# Editing a nanobody against an AlpA family regulator

The target is a small AlpA family transcriptional regulator from Pseudomonadota.

Target sequence: MAQRTDTSTIPDALKNFDSLPDSANVRQSVVQGLVGCSAATVWRMVKRGSLPAPRKLSERVTTWNVGELRKALAE

Starting nanobody: QVQLVESGGGSVQAGGSLRLSCAASGNISIINAMGWFRQGPGKEREGVASIITRYGITYYTDSVKGRFTISQDNAKNTIYLQMNSLKPEDTAMYFCAGMLPGYAKLLRDEYYAYWGRGTQVTVSS

The site is mostly helical. It includes a hydrophobic patch of Leu14, Phe17 and Leu34, the acidic Asp18, a turn around Gly36, and the stretch from Ala72 to Glu75. The nanobody meets it mainly through CDR2 and CDR3. Numbering is sequential along each chain, not an antibody scheme.

Nothing here was tested in a lab: all structures and effects on binding are model predictions. Each candidate is built on and compared with the template, the best design so far, and every edit is to the nanobody.

## Y103F and K105W

In CDR3, Tyr103 grazes the target's Val35 and Met45, while Lys105 makes backbone hydrogen bonds with Ala72 and Leu73 and lies against Glu75. What do Y103F and K105W do?

Prediction: The pair is very harmful, and no reliable binding pose emerges. Tryptophan may crowd the backbone pairing, and it removes a positive charge beside the acidic Glu75. The template stays.

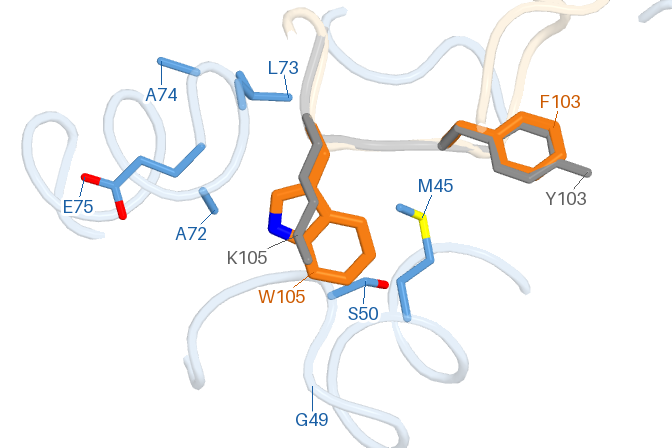
K105W and Y103F near the target's Met45 and Ala72 to Glu75, with old side chains gray, new ones orange and target residues blue. The close-ups each come from a single predicted structure, whose polar contacts are dashed; some don't hold up in repeat predictions, and the text doesn't count them.

## Y55P, Y59A and L106N

CDR2's Tyr55 covers the target's Ile10, Leu14 and Gly33, and Tyr59 rests on Leu73 and Ala74. CDR3's Leu106 meets Leu73 through both backbone and side chain. How do Y55P, Y59A and L106N fare?

Prediction: They are very harmful and are dropped. Pro55 keeps only Leu14, and Ala59 only Ala74. Asn106 holds its contacts, but the nanobody shifts, and its Lys105 and Leu107 lose backbone bonds to Leu73 and Ala74. That frayed pairing may outweigh the contacts gained elsewhere.

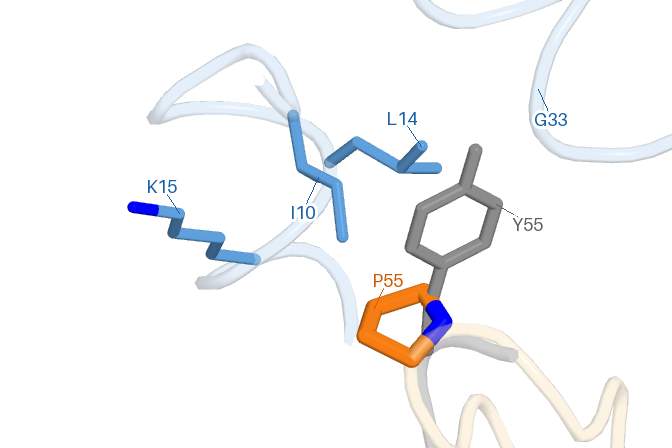
Y55P beside the target's Ile10, Leu14 and Gly33.

## T58L, Y103Q and A104T

Thr58 in CDR2 hydrogen-bonds to the target's Asp18 through backbone and side chain. In CDR3, Tyr103 skims Val35 and Met45, and Ala104 touches Leu73. What follows from T58L, Y103Q and A104T?

Prediction: This set is helpful and becomes the template. Leu58 keeps just the backbone bond, and Gln103 remains peripheral. Thr104 reaches Leu51 as well as Leu73, plausibly filling spare room, though no single edit can be credited.

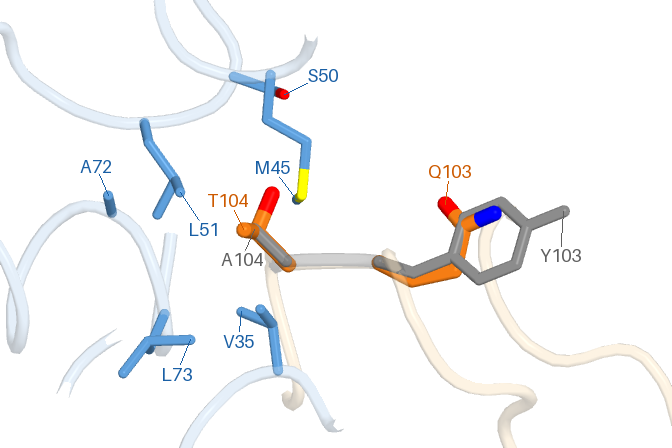
A104T and Y103Q near the target's Val35, Met45, Leu51 and Leu73.

## N32V and T104W

Asn32 in CDR1 hydrogen-bonds to the backbone of the target's Leu34, and Thr104 sits against Leu51 and Leu73. Where do N32V and T104W lead?

Prediction: The result is very harmful, with no dependable pose, so the template stands. Valine's side chain cannot hydrogen-bond, and tryptophan may overfill the space threonine occupies.

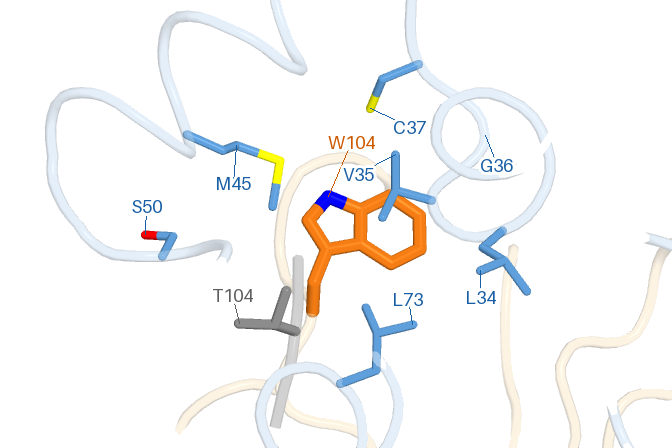
T104W among the target's Val35, Met45, Ser50 and Leu73.

## Y59L and L107W

Tyr59 lies on the target's Leu73 and Ala74, and CDR3's Leu107 pairs backbone to backbone with Ala74. What is the effect of Y59L with L107W?

Prediction: The combination is harmful and is set aside. Leu59 only brushes Leu73. Trp107 touches Ala74 and bonds to it through its side chain, but the backbone pairing goes. That loss may matter more than a new hydrogen bond from Thr104 to the target's Ser50.

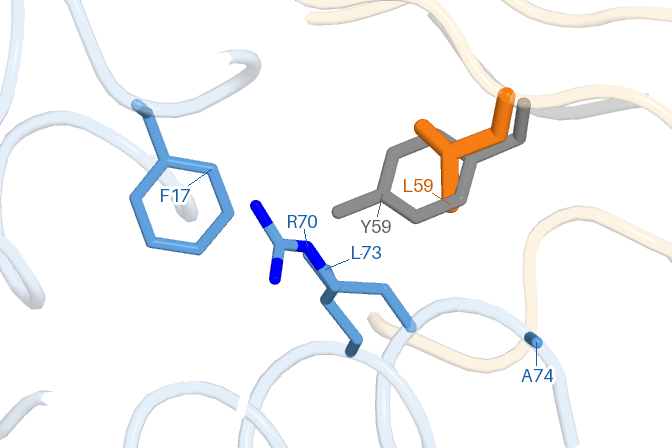
Y59L near the target's Arg70, Leu73 and Ala74.

## I52G, Y59W and P101V

CDR2's Ile52 leans on the target's Leu34, Tyr59 on Leu73 and Ala74, and CDR3's Pro101 on Gly36. How does the design respond to I52G, Y59W and P101V?

Prediction: These edits are harmful and are not kept. Trp59 extends to Arg70, Val101 still meets Gly36, and Lys105 gains a bond to Glu75's backbone. Gly52, however, makes no lasting contact, so uncovering the hydrophobic Leu34 is a likely cost.

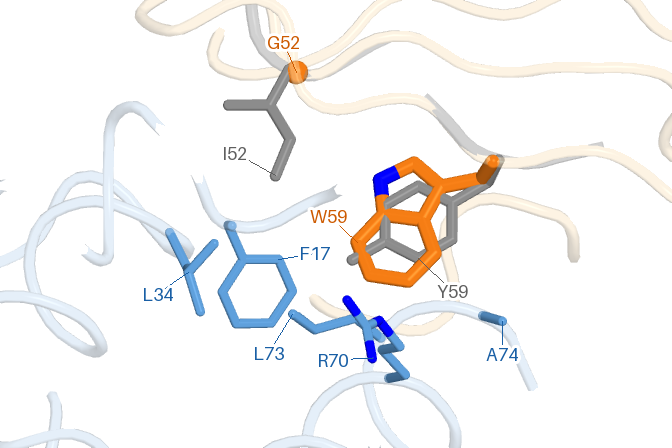
Y59W and I52G with the target's Leu34, Arg70, Leu73 and Ala74.

## L107F and R108K

Leu107 shares a backbone bond with the target's Ala74, and neighbouring Arg108 hydrogen-bonds to the backbone of Glu75. What comes of L107F and R108K?

Prediction: Together they are harmful, and the template is unchanged. Phe107 touches Ala74 without the backbone bond, Lys108 hardly reaches Glu75, and Tyr59 slips off Ala74. Similar chemistry apparently does not preserve the geometry these hydrogen bonds need.

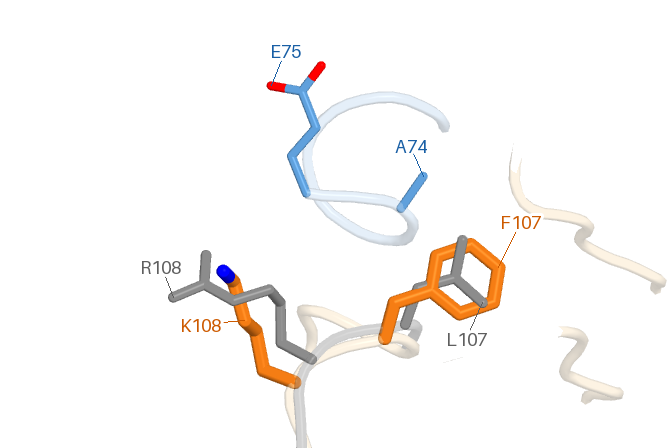
L107F and R108K beside the target's Ala74 and Glu75.

## I57R and L107M

Ile57 in CDR2 nestles against the target's Phe17 and Asp18, while Leu107 pairs with Ala74. How do I57R and L107M work out?

Prediction: The candidate is rejected as very harmful, having no trustworthy pose. Arginine could in principle pair with Asp18, but its charge may sit poorly against Phe17. Methionine's share is unknown.

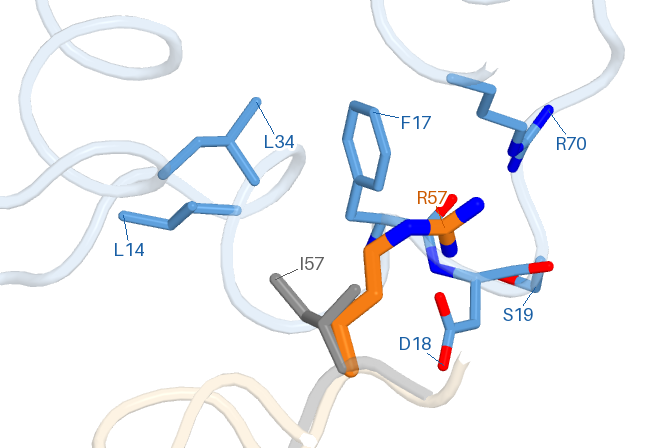
I57R laid onto the template's pose, near the target's Leu14, Phe17 and Asp18.

## I52Q and Y55D

Ile52 contacts the target's Leu34, and Tyr55 spans Ile10, Leu14 and Gly33. What happens with I52Q and Y55D?

Prediction: This pair is very harmful and is discarded, with no convincing complex formed. Burying an amide and a carboxylate against a greasy surface probably costs their bonds to water and offers little in return.

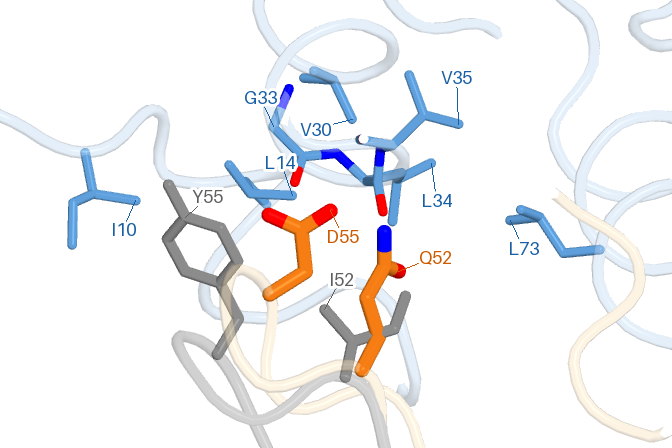
Y55D and I52Q laid onto the template's pose, near the target's Ile10, Leu14, Gly33 and Leu34.

## I57M and T104H

Ile57 sits on the target's Phe17 and Asp18, and Thr104 on Leu51 and Leu73. What do I57M and T104H bring?

Prediction: Their effect is very harmful, leaving the pose unresolved and the template in place. Histidine, like tryptophan, may be too bulky at 104, and flexible methionine may fit less snugly than isoleucine.

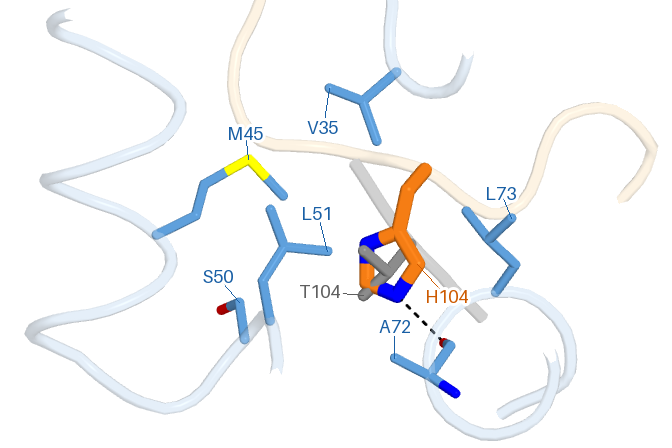
T104H near the target's Met45, Ser50, Leu51 and Leu73.

## Y55H and Y59N

Tyr55 reaches the target's Ile10, Leu14 and Gly33, and Tyr59 covers Leu73 and Ala74. How does replacing both, with Y55H and Y59N, turn out?

Prediction: The swap is helpful and gives a new template. His55 retains Leu14, Asn59 lightly touches Arg70 and Ala74, and Thr104 gains a hydrogen bond to the backbone of Ser50. That bond also appeared in the harmful Y59L and L107W candidate, and packing has shrunk, so the contacts do not readily explain the gain.

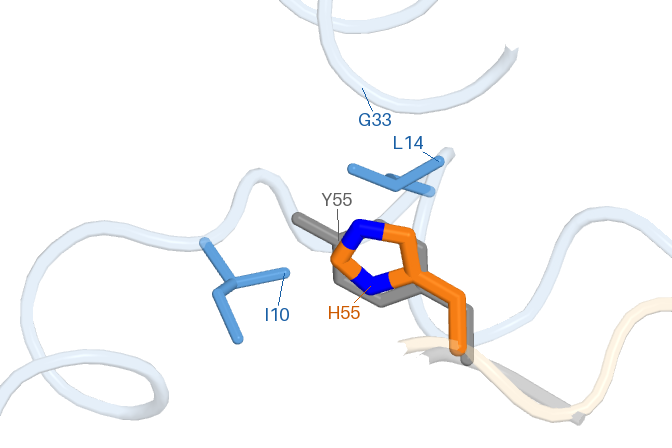
Y55H beside the target's Ile10, Leu14 and Gly33.

## K105Y and L106I

Lys105 pairs with the backbone of the target's Ala72 and Leu73 and lies along Glu75. Leu106 both bonds to and rests on Leu73. What about K105Y with L106I?

Prediction: The edits are very harmful and are abandoned, as no credible pose appears. Tyrosine removes the charge near Glu75, and isoleucine branches closer to the backbone, which could disturb the pairing.

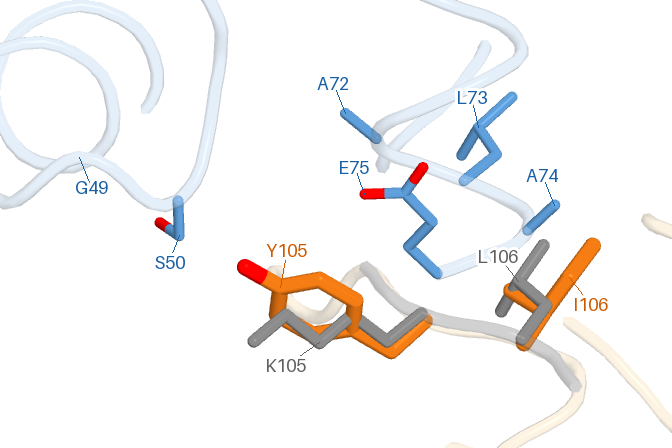
K105Y and L106I along the target's Ala72 to Glu75.

## N59L and T104V

Asn59 skims the target's Arg70 and Ala74, while Thr104 bonds to Ser50's backbone and touches Leu51. What changes with N59L and T104V?

Prediction: Both edits enter the template, because the pair is helpful. Leu59 settles on Leu73 and Ala74. Val104, shaped like threonine but without its hydroxyl, trades the hydrogen bond for packing on Ser50, Leu51 and Leu73. Nonpolar cover around Leu73 is the likely benefit. Leu59 also appeared in a harmful candidate, alongside L107W, so its value may depend on its surroundings.

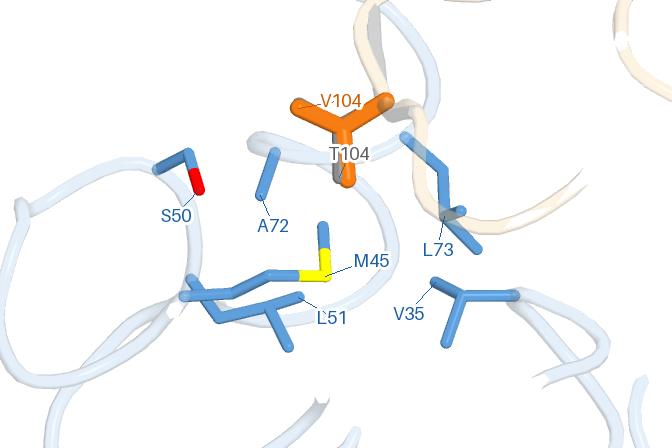
T104V near the target's Ser50, Leu51 and Leu73.

## I52Y, H55F and G102Y

Ile52 touches the target's Leu34, His55 meets Leu14 and Gly33, and CDR3's Gly102 makes a backbone bond with Val35. What is the result of I52Y, H55F and G102Y?

Prediction: The trio is very harmful and goes no further. Tyr52 adds Leu73, Phe55 adds Ile10, and Tyr102 lies on Gly36 and Cys37 but loses the Val35 bond. Asn32's bond moves from Leu34 to Val35, Ile57 leaves Asp18, and Pro101 leaves Gly36. The rings seem to gain contact by displacing the existing fit.

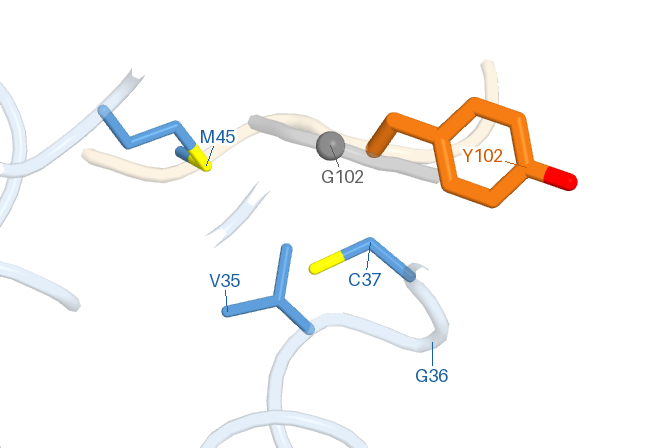
G102Y beside the target's Val35, Gly36 and Cys37.

## I57K and L58E

Ile57 rests on the target's Phe17 and Asp18, and Leu58's backbone bonds to Asp18. How do I57K and L58E perform?

Prediction: Very harmful, with no stable placement found, so the template remains. Lysine puts a charge against Phe17, and glutamate may repel Asp18.

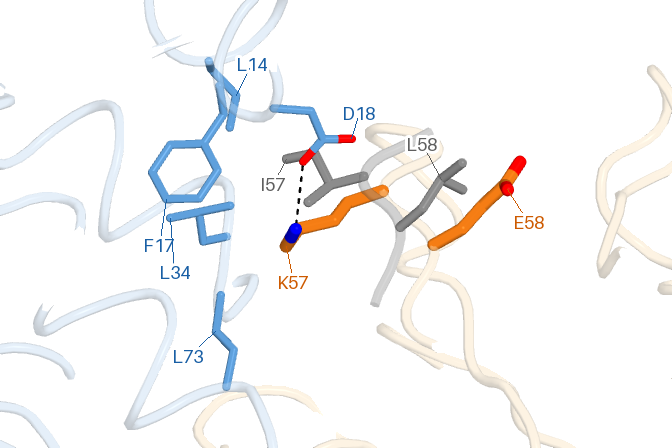
I57K and L58E near the target's Phe17 and Asp18.

## I57A and L106I

Ile57 covers the target's Phe17 and Asp18, while Leu106 grips Leu73 by backbone and side chain. What do I57A and L106I do together?

Prediction: They are very harmful, yield no reliable pose and are not adopted. Alanine probably leaves a gap over Phe17, but L106I was also in an earlier candidate without a clear pose, so either edit could be responsible.

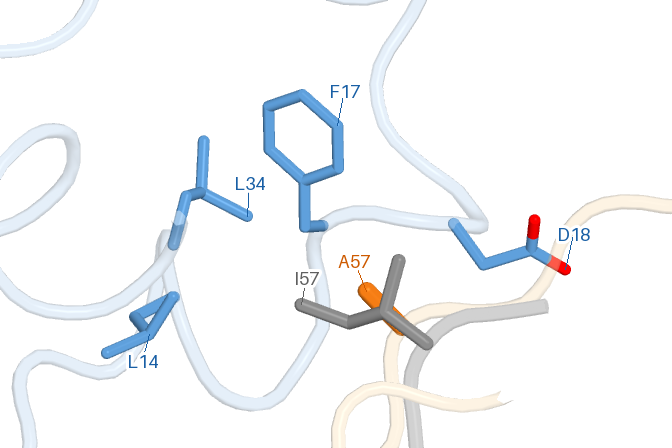
I57A near the target's Leu14, Phe17, Asp18 and Leu34.

## G102T and L106F

Gly102 pairs with the backbone of the target's Val35, and Leu106 bonds to and lies against Leu73. Where do G102T and L106F leave the design?

Prediction: The outcome is very harmful, and the template holds. Phe106 adds a backbone bond to Ala74, but Thr102 loses steady contact. Asn32 and Ile52 release Leu34, and His55 leaves Leu14, although the nanobody's Arg54 and His55 now bond to Leu34's backbone. As with tyrosine, a side chain at 102 may block the close approach glycine allows.

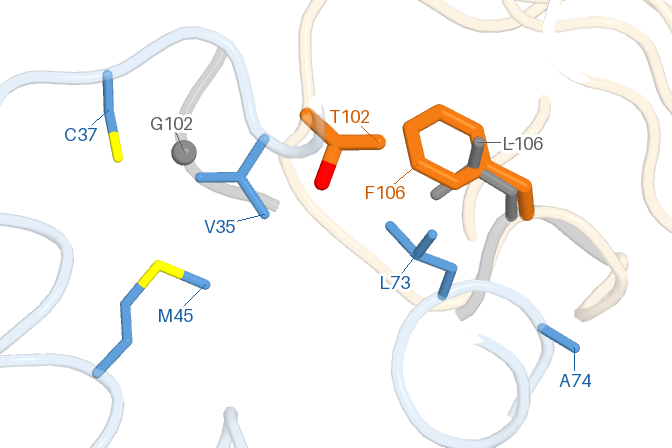
L106F and G102T near the target's Val35, Leu73 and Ala74.

## K105I and L107G

Lys105 bonds to the target's Ala72 and Leu73 and touches Glu75, while Leu107 bonds to and leans on Ala74. How do K105I and L107G fare?

Prediction: This pairing is very harmful and is not retained, since the pose becomes uncertain. Isoleucine gives up the charge beside Glu75, and glycine removes packing and may loosen the paired segment.

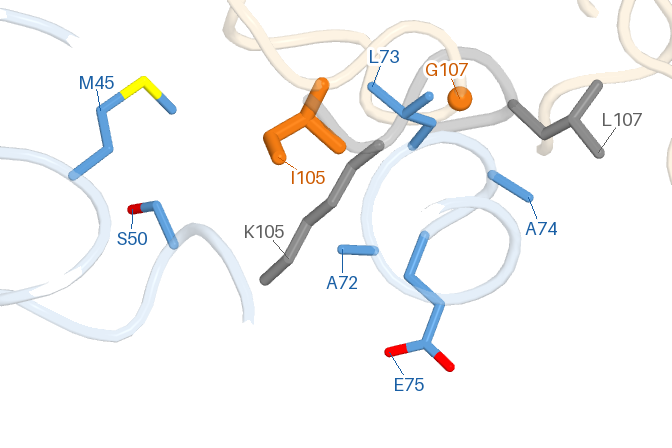
K105I and L107G along the target's Ala72 to Glu75.

## The resulting design

The best design overall is the template formed by N59L and T104V. It differs from the start by Y55H, T58L, Y59L, Y103Q and A104V, is predicted to be a far better binder, and has a confidently modelled interface.

Final nanobody: QVQLVESGGGSVQAGGSLRLSCAASGNISIINAMGWFRQGPGKEREGVASIITRHGILLYTDSVKGRFTISQDNAKNTIYLQMNSLKPEDTAMYFCAGMLPGQVKLLRDEYYAYWGRGTQVTVSS

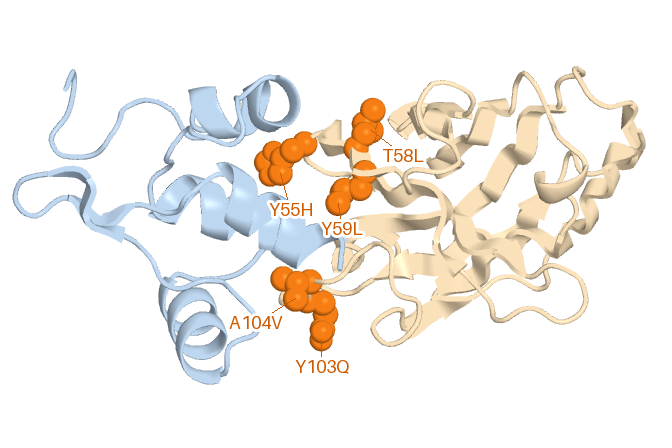
The whole final complex, with the target pale blue, the nanobody pale orange and side chains that differ from the start as orange spheres.

## What this target wants

Edits always came in groups, so preferences at single positions are inferences.

The predictions favor an intact backbone pairing between the nanobody's Lys105, Leu106 and Leu107 and the target's Ala72 to Ala74, with lysine's charge near Glu75 and Arg108 retained. They also favor glycine at 102 against the target's Val35, Pro101 on Gly36, and Asn32 as a hydrogen-bond partner for Leu34's backbone.

Around those bonds, the predictions favor moderately sized nonpolar side chains: Ile52 on the target's Leu34, Ile57 on Phe17, Leu59 on Leu73 and Ala74, and Val104 against Leu51 and Leu73. Histidine suits position 55 beside Leu14. Leucine serves at 58, whose backbone bonds to Asp18, and glutamine serves at the peripheral 103.

They disfavor charges against the hydrophobic patch, an acid next to the target's Asp18, shrinking Ile52 or Ile57, rings at 104 and any side chain tried at 102. Extra contact is not expected to help when it costs the backbone bonds that align the two proteins.